Client: The target is an AdoMet activation domain-containing protein from Clostridia, possibly just one domain. What is its binding site like?

Target: MELLKNLPFETDWEKLCAKLHLDEDDAEDFLPVYRAAIAAANPKAAFTCCDVRVEGETTVFVGETRFESELLAKNFKGLTKVYPFVITAGKELHDAAQNEEDPIFRYWIEEVAEDILRSVTGGVFETIRRTYNTAAKYTMNPGSLPQWPIVNQKPLFALLGDVEGEIGVTLTPSMLMVPKKSVSGILFEAEEEYSNCALCTRFDCPSRRSPYHG

Starting minibinder: GGYAALSAAAPEALKSPEEFTARGLIAAAERAIRSEEFPPDLLPTIRRFKADFQEFVRAGRTSLAEFAQIIASFALRVRRFERRMRAEEEERQ

This is the structural model for those sequences.
């Protein structure tokens, strides 16, 4: 399991203020909250490289972990490696939001965390590509589609290792991530024709989930 | 009364938007308007909140982020109103 901590990120102050519809007086309150959040932020990621083996039409082994999904089997067919990951804006911002008594300030911290998560995700995928010399750019995310349900979060986390201990991301009994501003999945390589298929917007198309463009 | 309930619900809906519905918040806004137990200058703000959720429902929207932003907009407008009232009171003193 490879770990990244203190991931570099960028936020766009003007875009975030516009997104939040802040006027001049709101911005006066927002700025201290934003600055404290930026200073506290410690975005993190965990990732690895696993052998993958597809058996039949529905069974996929990622390392020693078995998954049952026709969609996963279709997407991973012919691959030898896939790259499981978890990326988080970090427990530091999660705790800051949880400790904030003002519900508007709490909401603002969560919006900053969302912006940070979006900012770091592309760089994590570039690091994976460089580390393993792969062109992988597509993701399968547990719970994103009914064909790979959120219950698969648990075996995905087990596959990575001690995700909670290393980067502070846990799973609720319903398999949702804490911190909420986190993303998990398997990064994988696919032919260019997947991304150009007009049928990618249909339920049965493996490229329906567009490549991450971060 | 009704405005007090709406005012209490908005912070909770920001914390846990998945526990609320647009239709429930429309109903809460309607109760607040009927109660008339709020500063009259806030009536346009409460009506805007109701209309935004009516449009959310009509357009078939399901995004929790958009849902939360409607609530945050309401809370910000109330906060702007309260600041203006405090500033006007201080000027009179």
């Amino acid at each position: 399991m490879e770990l990244l901590k203190n991931l570099p990120f960028e936020t766009d102050w003007e875009k975030l203020c516009a997104k939040l519809h802040l006027d001049e007086d709101d911005a006066e309150d927002f700025l201290p909250v934003y600055r404290a959040a930026i200073a506290a932020a410690n975005p993190k990621a965990a990732f690895t490289c696993c052998d993958v083996r597809v058996e039949g039409e529905t069974t996929v082994f990622v390392g020693e972990t078995r998954f049952e999904s026709e969609l996963l089997a279709k997407n991973f067919k012919g691959l030898t490696k896939v790259y499981p990951f978890v990326i988080t804006a970090g427990k530091e911002l999660h705790d800051a939001a949880q400790n904030e008594e003002d519900p508007i300030f709490r909401y603002w911290i969560e919006e900053v965390a969302e912006d940070i998560l979006r900012s770091v995700t592309g760089g994590v995928f570039e690091t994976i590509r460089r580390t393993y010399n792969t062109a992988a750019k597509y993701t399968m995310n547990p719970g994103s589609l009914p064909q790979w349900p959120i219950v698969n979060q648990k075996p995905l986390f087990a596959l990575l290792g001690d995700v909670e201990g290393e980067i502070g991301v846990t799973l609720t009994p319903s398999m949702l991530m804490v911190p909420k501003k986190s993303v998990s999945g398997i990064l994988f390589e696919a032919e260019e024709e997947y991304s150009n298929c007009a049928l990618c917007t249909r339920f049965d198309c493996p490229s329906r989930r567009s490549p991450y463009h971060g | 009364g009704g405005y007090a309930a709406l005012s209490a619900a908005a912070p909770e809906a920001l914390k846990s938007p998945e526990e609320f519905t647009a239709r429930g918040l429309i109903a809460a806004a309607e109760r607040a308007i009927r109660s008339e137990e709020f500063p009259p200058d806030l009536l346009p703000t409460i009506r805007r909140f109701k209309a935004d959720f009516q449009e959310f429902v009509r357009a078939g929207r399901t995004s929790l982020a958009e849902f939360a932003q409607i609530i945050a907009s309401f809370a910000l407008r109330v906060r702007r109103f309260e600041r203006r009232m405090r500033a006007e009171e201080e000027e009179r003193q």

Consultant: One stretch carries His21 and the acidic Asp23, Asp25, Asp26 and Asp29. Another offers Asp102 and a largely hydrophobic patch including Pro103, Ile104, Tyr107 and Trp108. All structures and binding effects here are predictions, so experiments might disagree.

Client: What happens with binder Pro11 to Ala and Leu14 to Tyr? Both original residues touch target Pro103, and the leucine also meets Tyr107.

Consultant: Predicted binding is greatly reduced, and no reliable complex emerges. Tyrosine may be too bulky here, though either substitution could be responsible.

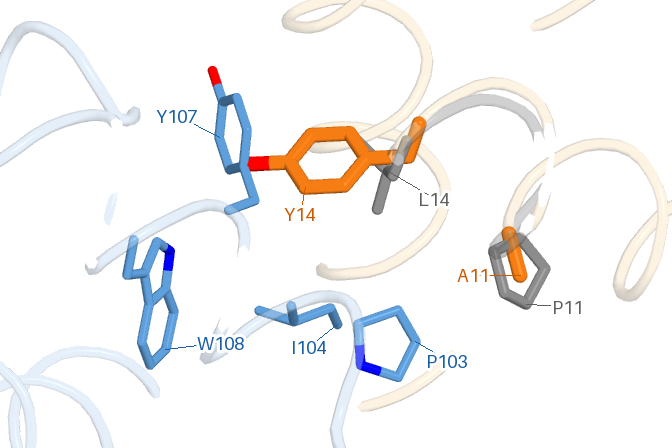
Pro11 to Ala and Leu14 to Tyr overlaid on the earlier pose near Pro103 and Tyr107, with old side chains gray, new ones orange and target residues blue. These views use one predicted model apiece and draw its polar contacts as dashes; only those that persist from model to model count as bonds in the text.

Client: And Arg80 to Ile with Arg83 to Glu?

Consultant: Arg80 forms salt bridges with target Asp23 and Asp26, and Arg83 with Asp26 and Asp29. Computed binding goes down sharply, leaving the binder's placement uncertain. Removing two positive charges and adding a negative one probably suits this acidic patch poorly.

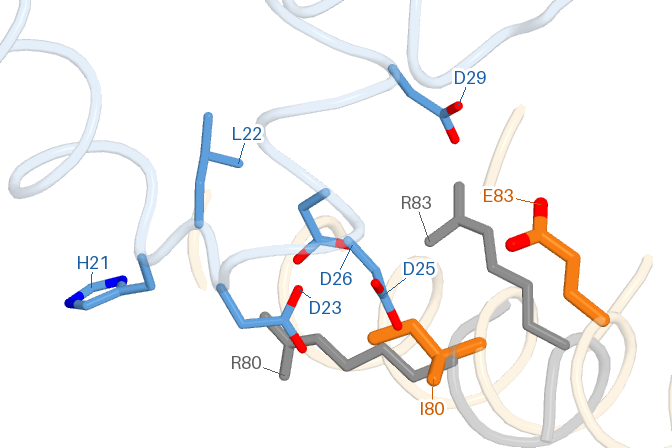
Arg80 to Ile and Arg83 to Glu overlaid on the earlier pose, near target Asp23, Asp26 and Asp29.

Client: What about Leu76 to Lys with Arg83 to His?

Consultant: Leu76 rests against target Asp26, Ile104 and Trp108, near Arg83's salt bridges. The pair is predicted to be severely damaging, with no dependable pose. Lysine may bury a charge, while histidine is shorter than arginine and mostly neutral.

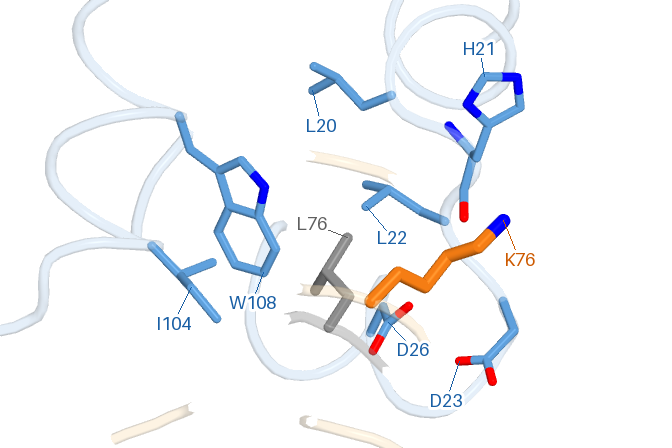
Leu76 to Lys overlaid on the earlier pose, near target Asp26, Ile104 and Trp108.

Client: Suppose Leu76 to Phe comes with Gln69 to Ser, replacing a residue that hydrogen-bonds to target His21 and the Lys19 backbone?

Consultant: That is a poorer predicted binder. Phenylalanine keeps leucine's partners and adds target Asp29, while serine meets Leu20 and Tyr107. However, the binder shifts, and packing lost elsewhere may outweigh the gains.

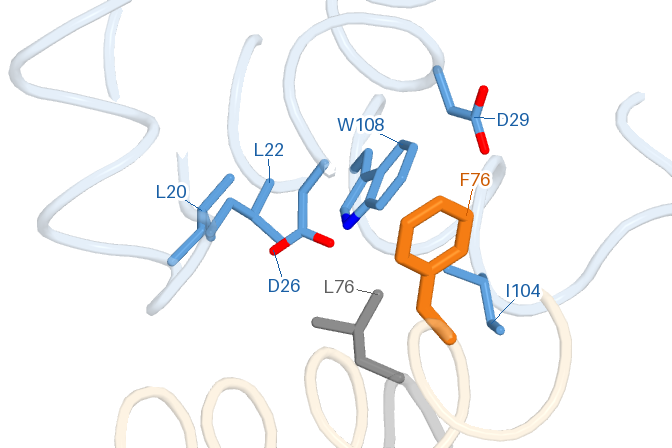
Leu76 to Phe among target Asp26, Asp29, Ile104 and Trp108.

Client: How does Lys15 to Met with Arg80 to Gln fare?

Consultant: Lys15 lies against the like-charged target Arg106, and Arg80 bonds to the target's His21 backbone as well as its aspartates. Computed binding drops steeply, and the contacts are uncertain. Any relief from repulsion probably cannot repay the lost salt bridges.

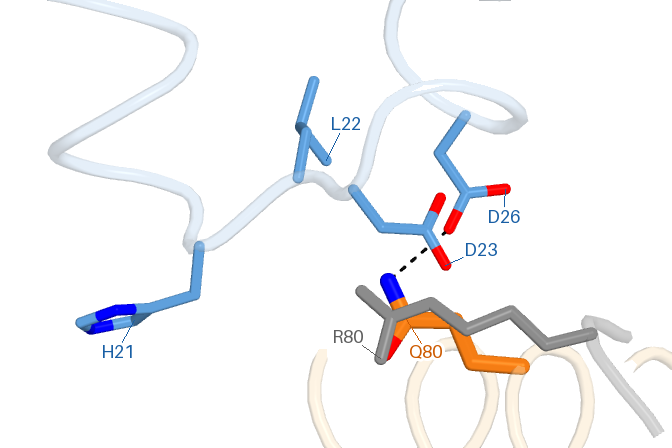
Arg80 to Gln near target His21, Asp23 and Asp26.

Client: And Arg79 to Lys with Arg80 to Phe?

Consultant: Arg79 pairs with target Asp102 and lies along Ile104, while Arg80 faces the aspartate cluster. Predicted binding is much reduced, without a trustworthy pose. Lysine keeps its charge, so phenylalanine is the likelier culprit.

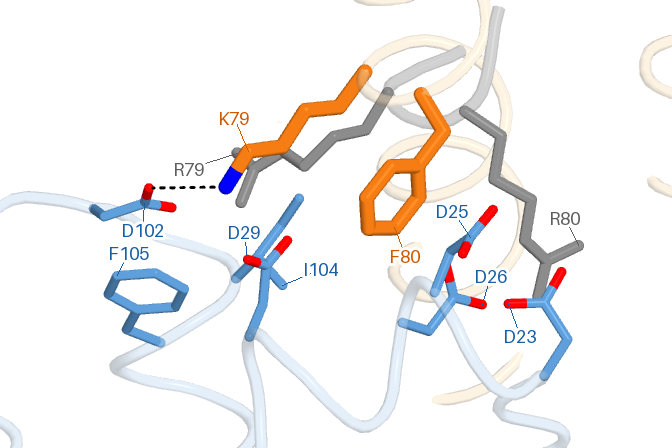
Arg79 to Lys and Arg80 to Phe near target Asp23, Asp26, Asp102 and Ile104.

Client: What about Pro11 to Lys with Phe53 to Leu?

Consultant: Pro11, in the binder's first helix, touches target Pro103; Phe53, in its third, has no steady target contact. Predicted binding is greatly improved, and this variant replaces the start as the working design. Lys11 still meets Pro103, binder Lys15 joins it, and Leu53 stays off the interface. These small changes hardly explain the gain, and neither substitution can be credited alone.

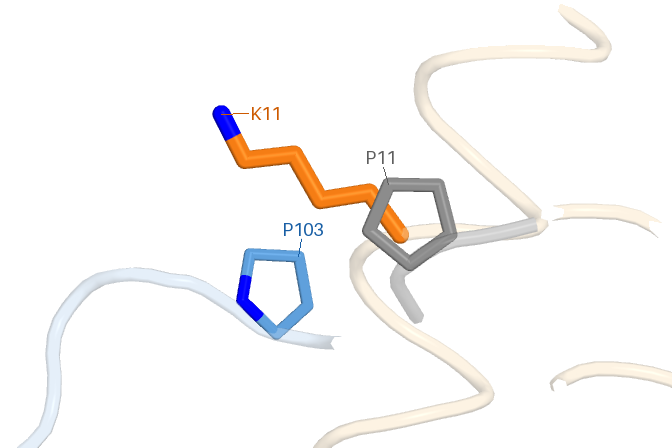
Pro11 to Lys beside target Pro103.

Client: From there, what do Leu64 to Ser and Leu76 to His do?

Consultant: Leu64 has no steady target partner, and Leu76 now touches target Asp26. Computed binding goes down markedly. Histidine hydrogen-bonds to Asp26 and Asp29, but the pose shifts and binder Arg80 loses target His21 and Asp23, possibly a poor trade.

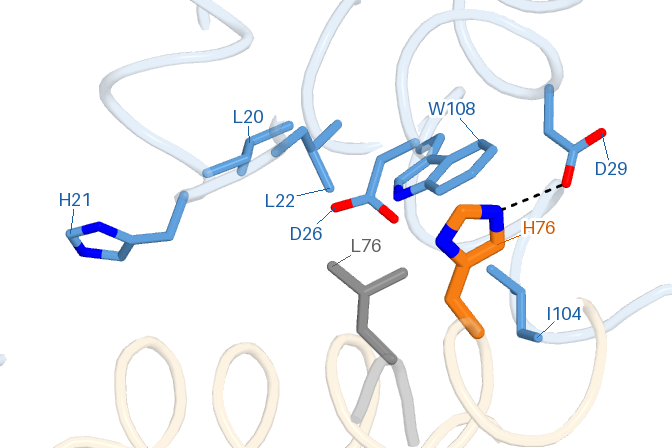
Leu76 to His near target Asp26, Asp29 and Trp108.

Client: And Leu14 to Phe with Thr62 to Arg?

Consultant: Leu14 sits against target Pro103, Ile104 and Tyr107; Thr62 is in a loop without steady target contact. This is a far poorer predicted binder. Phenylalanine keeps those partners and arginine grazes target His21, but binder Lys11 and Lys15 lose their packing. The larger ring may displace the first helix.

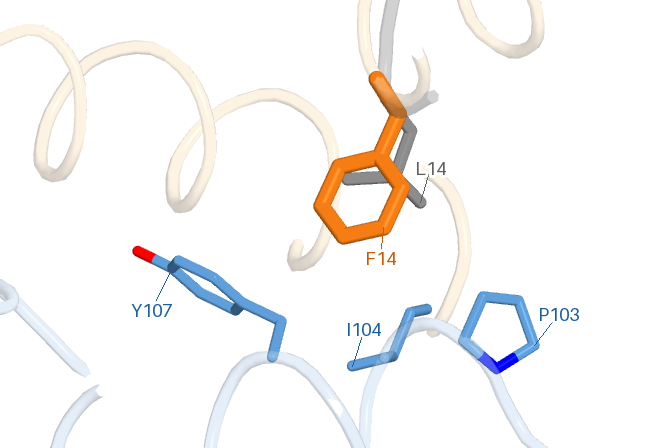
Leu14 to Phe near target Pro103, Ile104 and Tyr107, with the old binder overlaid on the new pose.

Client: What of Ser16 to His with Ser73 to Asp? Neither serine steadily contacts the target.

Consultant: Computed binding goes up, and both substitutions join the working design. Asp73 hydrogen-bonds to target His21, binder Gln69 gains a hydrogen bond to target Tyr107, and His16 only brushes target Arg106. The added bonds plausibly explain the gain.

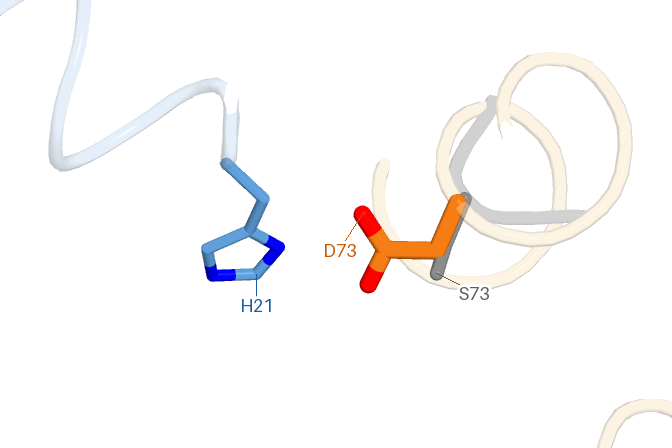
Ser73 to Asp beside target His21.

Client: How about Leu76 to Trp and Arg79 to Ile, where the leucine meets target Asp26 and the arginine Asp102 and Ile104?

Consultant: Together they are predicted to be highly damaging. The binder docks differently, with tryptophan against target Leu20, Leu22, Tyr107 and Trp108, and isoleucine against Pro103 and Ile104. Extra bulk and a missing salt bridge probably undermine the earlier arrangement.

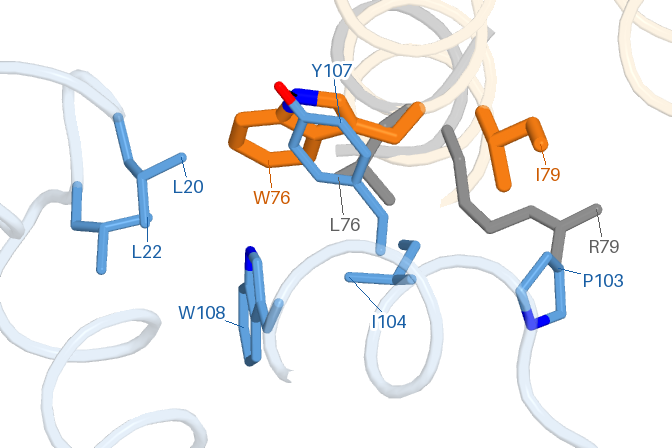
Leu76 to Trp and Arg79 to Ile near target Ile104, Tyr107 and Trp108, with the old binder overlaid on the new pose.

Client: And Lys15 to Asp with Arg80 to Tyr?

Consultant: Lys15 touches target Pro103 and Arg106, while Arg80 holds target His21, Asp23 and Asp26. Predicted binding is strongly reduced. Aspartate pairs with Arg106, but tyrosine merely skims target Asp25, and binder Arg83 loses Asp26. One new salt bridge apparently cannot offset those losses.

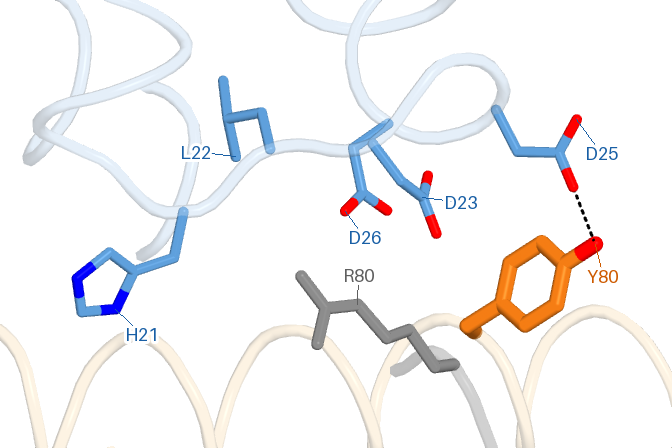
Arg80 to Tyr near target Asp23, Asp25 and Asp26.

Client: What about Gln69 to Arg and Asp73 to Tyr? The current residues hydrogen-bond to target Tyr107 and His21, respectively.

Consultant: Computed binding falls a long way. Arginine pairs with target Glu111 but approaches the positive Lys19, and tyrosine simply leans on His21. Repulsion and the loss of both hydrogen bonds are plausible causes.

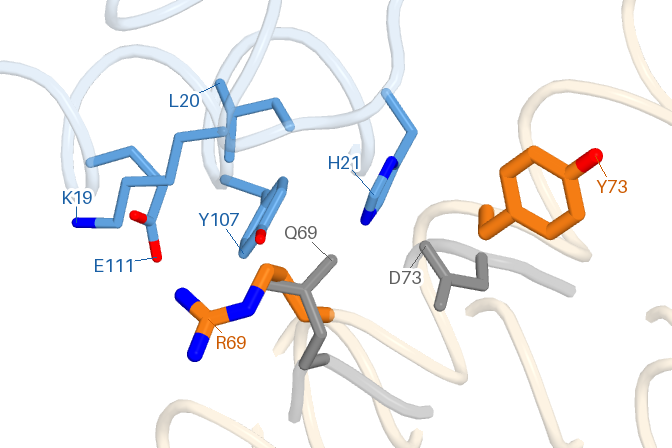
Gln69 to Arg and Asp73 to Tyr near target Lys19, His21, Tyr107 and Glu111.

Client: And Lys11 to Tyr with Ala68 to Trp?

Consultant: Lys11 contacts target Pro103, and Ala68 just reaches target Tyr107. The pair is predicted to be tolerated, with binding about unchanged, and is not carried forward. Tyrosine adds target Ile104, and tryptophan covers Tyr107, Glu110 and Lys180. Binder Gln69 loses its bond to Tyr107, perhaps offsetting the extra packing.

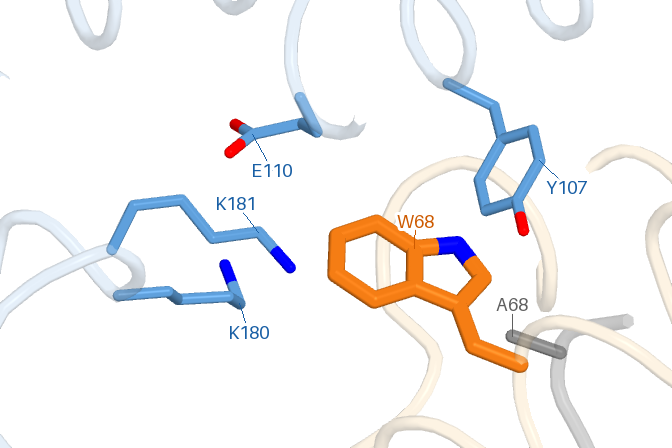
Ala68 to Trp near target Tyr107, Glu110 and Lys180.

Client: What follows from Lys15 to Arg with Arg79 to Glu?

Consultant: Lys15 lies on target Pro103 and Arg106, and Arg79 bridges to target Asp102. The variant is a much poorer predicted binder and cannot be placed reliably. Glutamate probably repels Asp102.

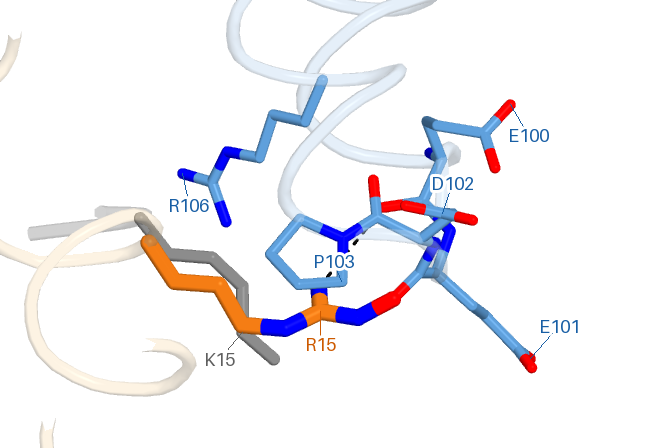
Lys15 to Arg near target Pro103 and Arg106.

Client: And Lys15 to Tyr, at that same spot, with Arg80 to Phe, where arginine holds target His21, Asp23 and Asp26?

Consultant: Predicted binding is heavily reduced. Tyrosine keeps only target Arg106, phenylalanine scarcely reaches Asp25, and binder Arg83 loses its bridge to Asp26. An uncharged ring again seems unable to replace arginine.

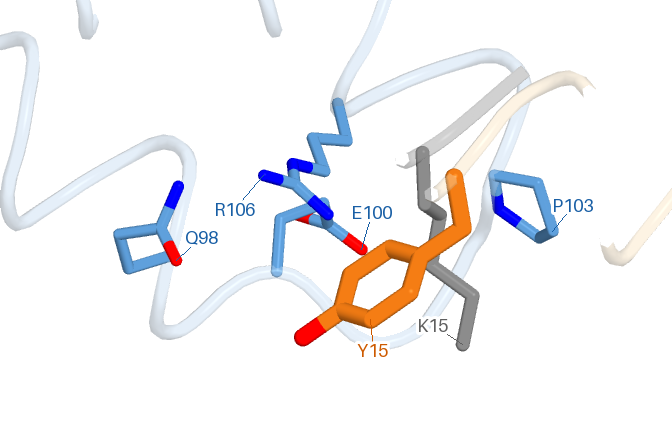
Lys15 to Tyr near target Pro103 and Arg106.

Client: Which design ranks highest overall?

Consultant: The one carrying Pro11 to Lys, Ser16 to His, Phe53 to Leu and Ser73 to Asp, a far better predicted binder than the start: GGYAALSAAAKEALKHPEEFTARGLIAAAERAIRSEEFPPDLLPTIRRFKADLQEFVRAGRTSLAEFAQIIADFALRVRRFERRMRAEEEERQ

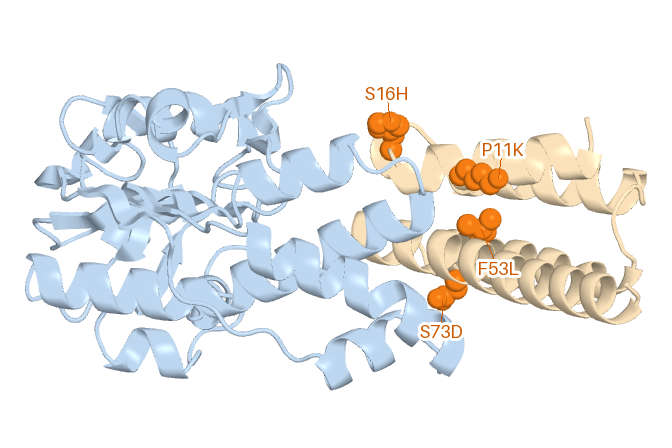
The final complex, with the target pale blue, the binder pale orange and side chains that differ from the start as orange spheres.

Client: What does this target want from a binder?

Consultant: The predictions favor arginines at binder positions 79, 80 and 83 on the fourth helix, facing the target's aspartates. On that helix, Gln69 and Asp73 supply hydrogen bonds to target Tyr107 and His21, while the small Ala72 and Ala75 fit against target Tyr107 and Ile104. On the first helix, Lys11, Leu14 and Lys15 gather around target Pro103.

They disfavor removing those arginines' charges, enlarging Leu14, or replacing Leu76 with a charged or aromatic residue. Because the substitutions come in pairs, each single-position preference remains an inference.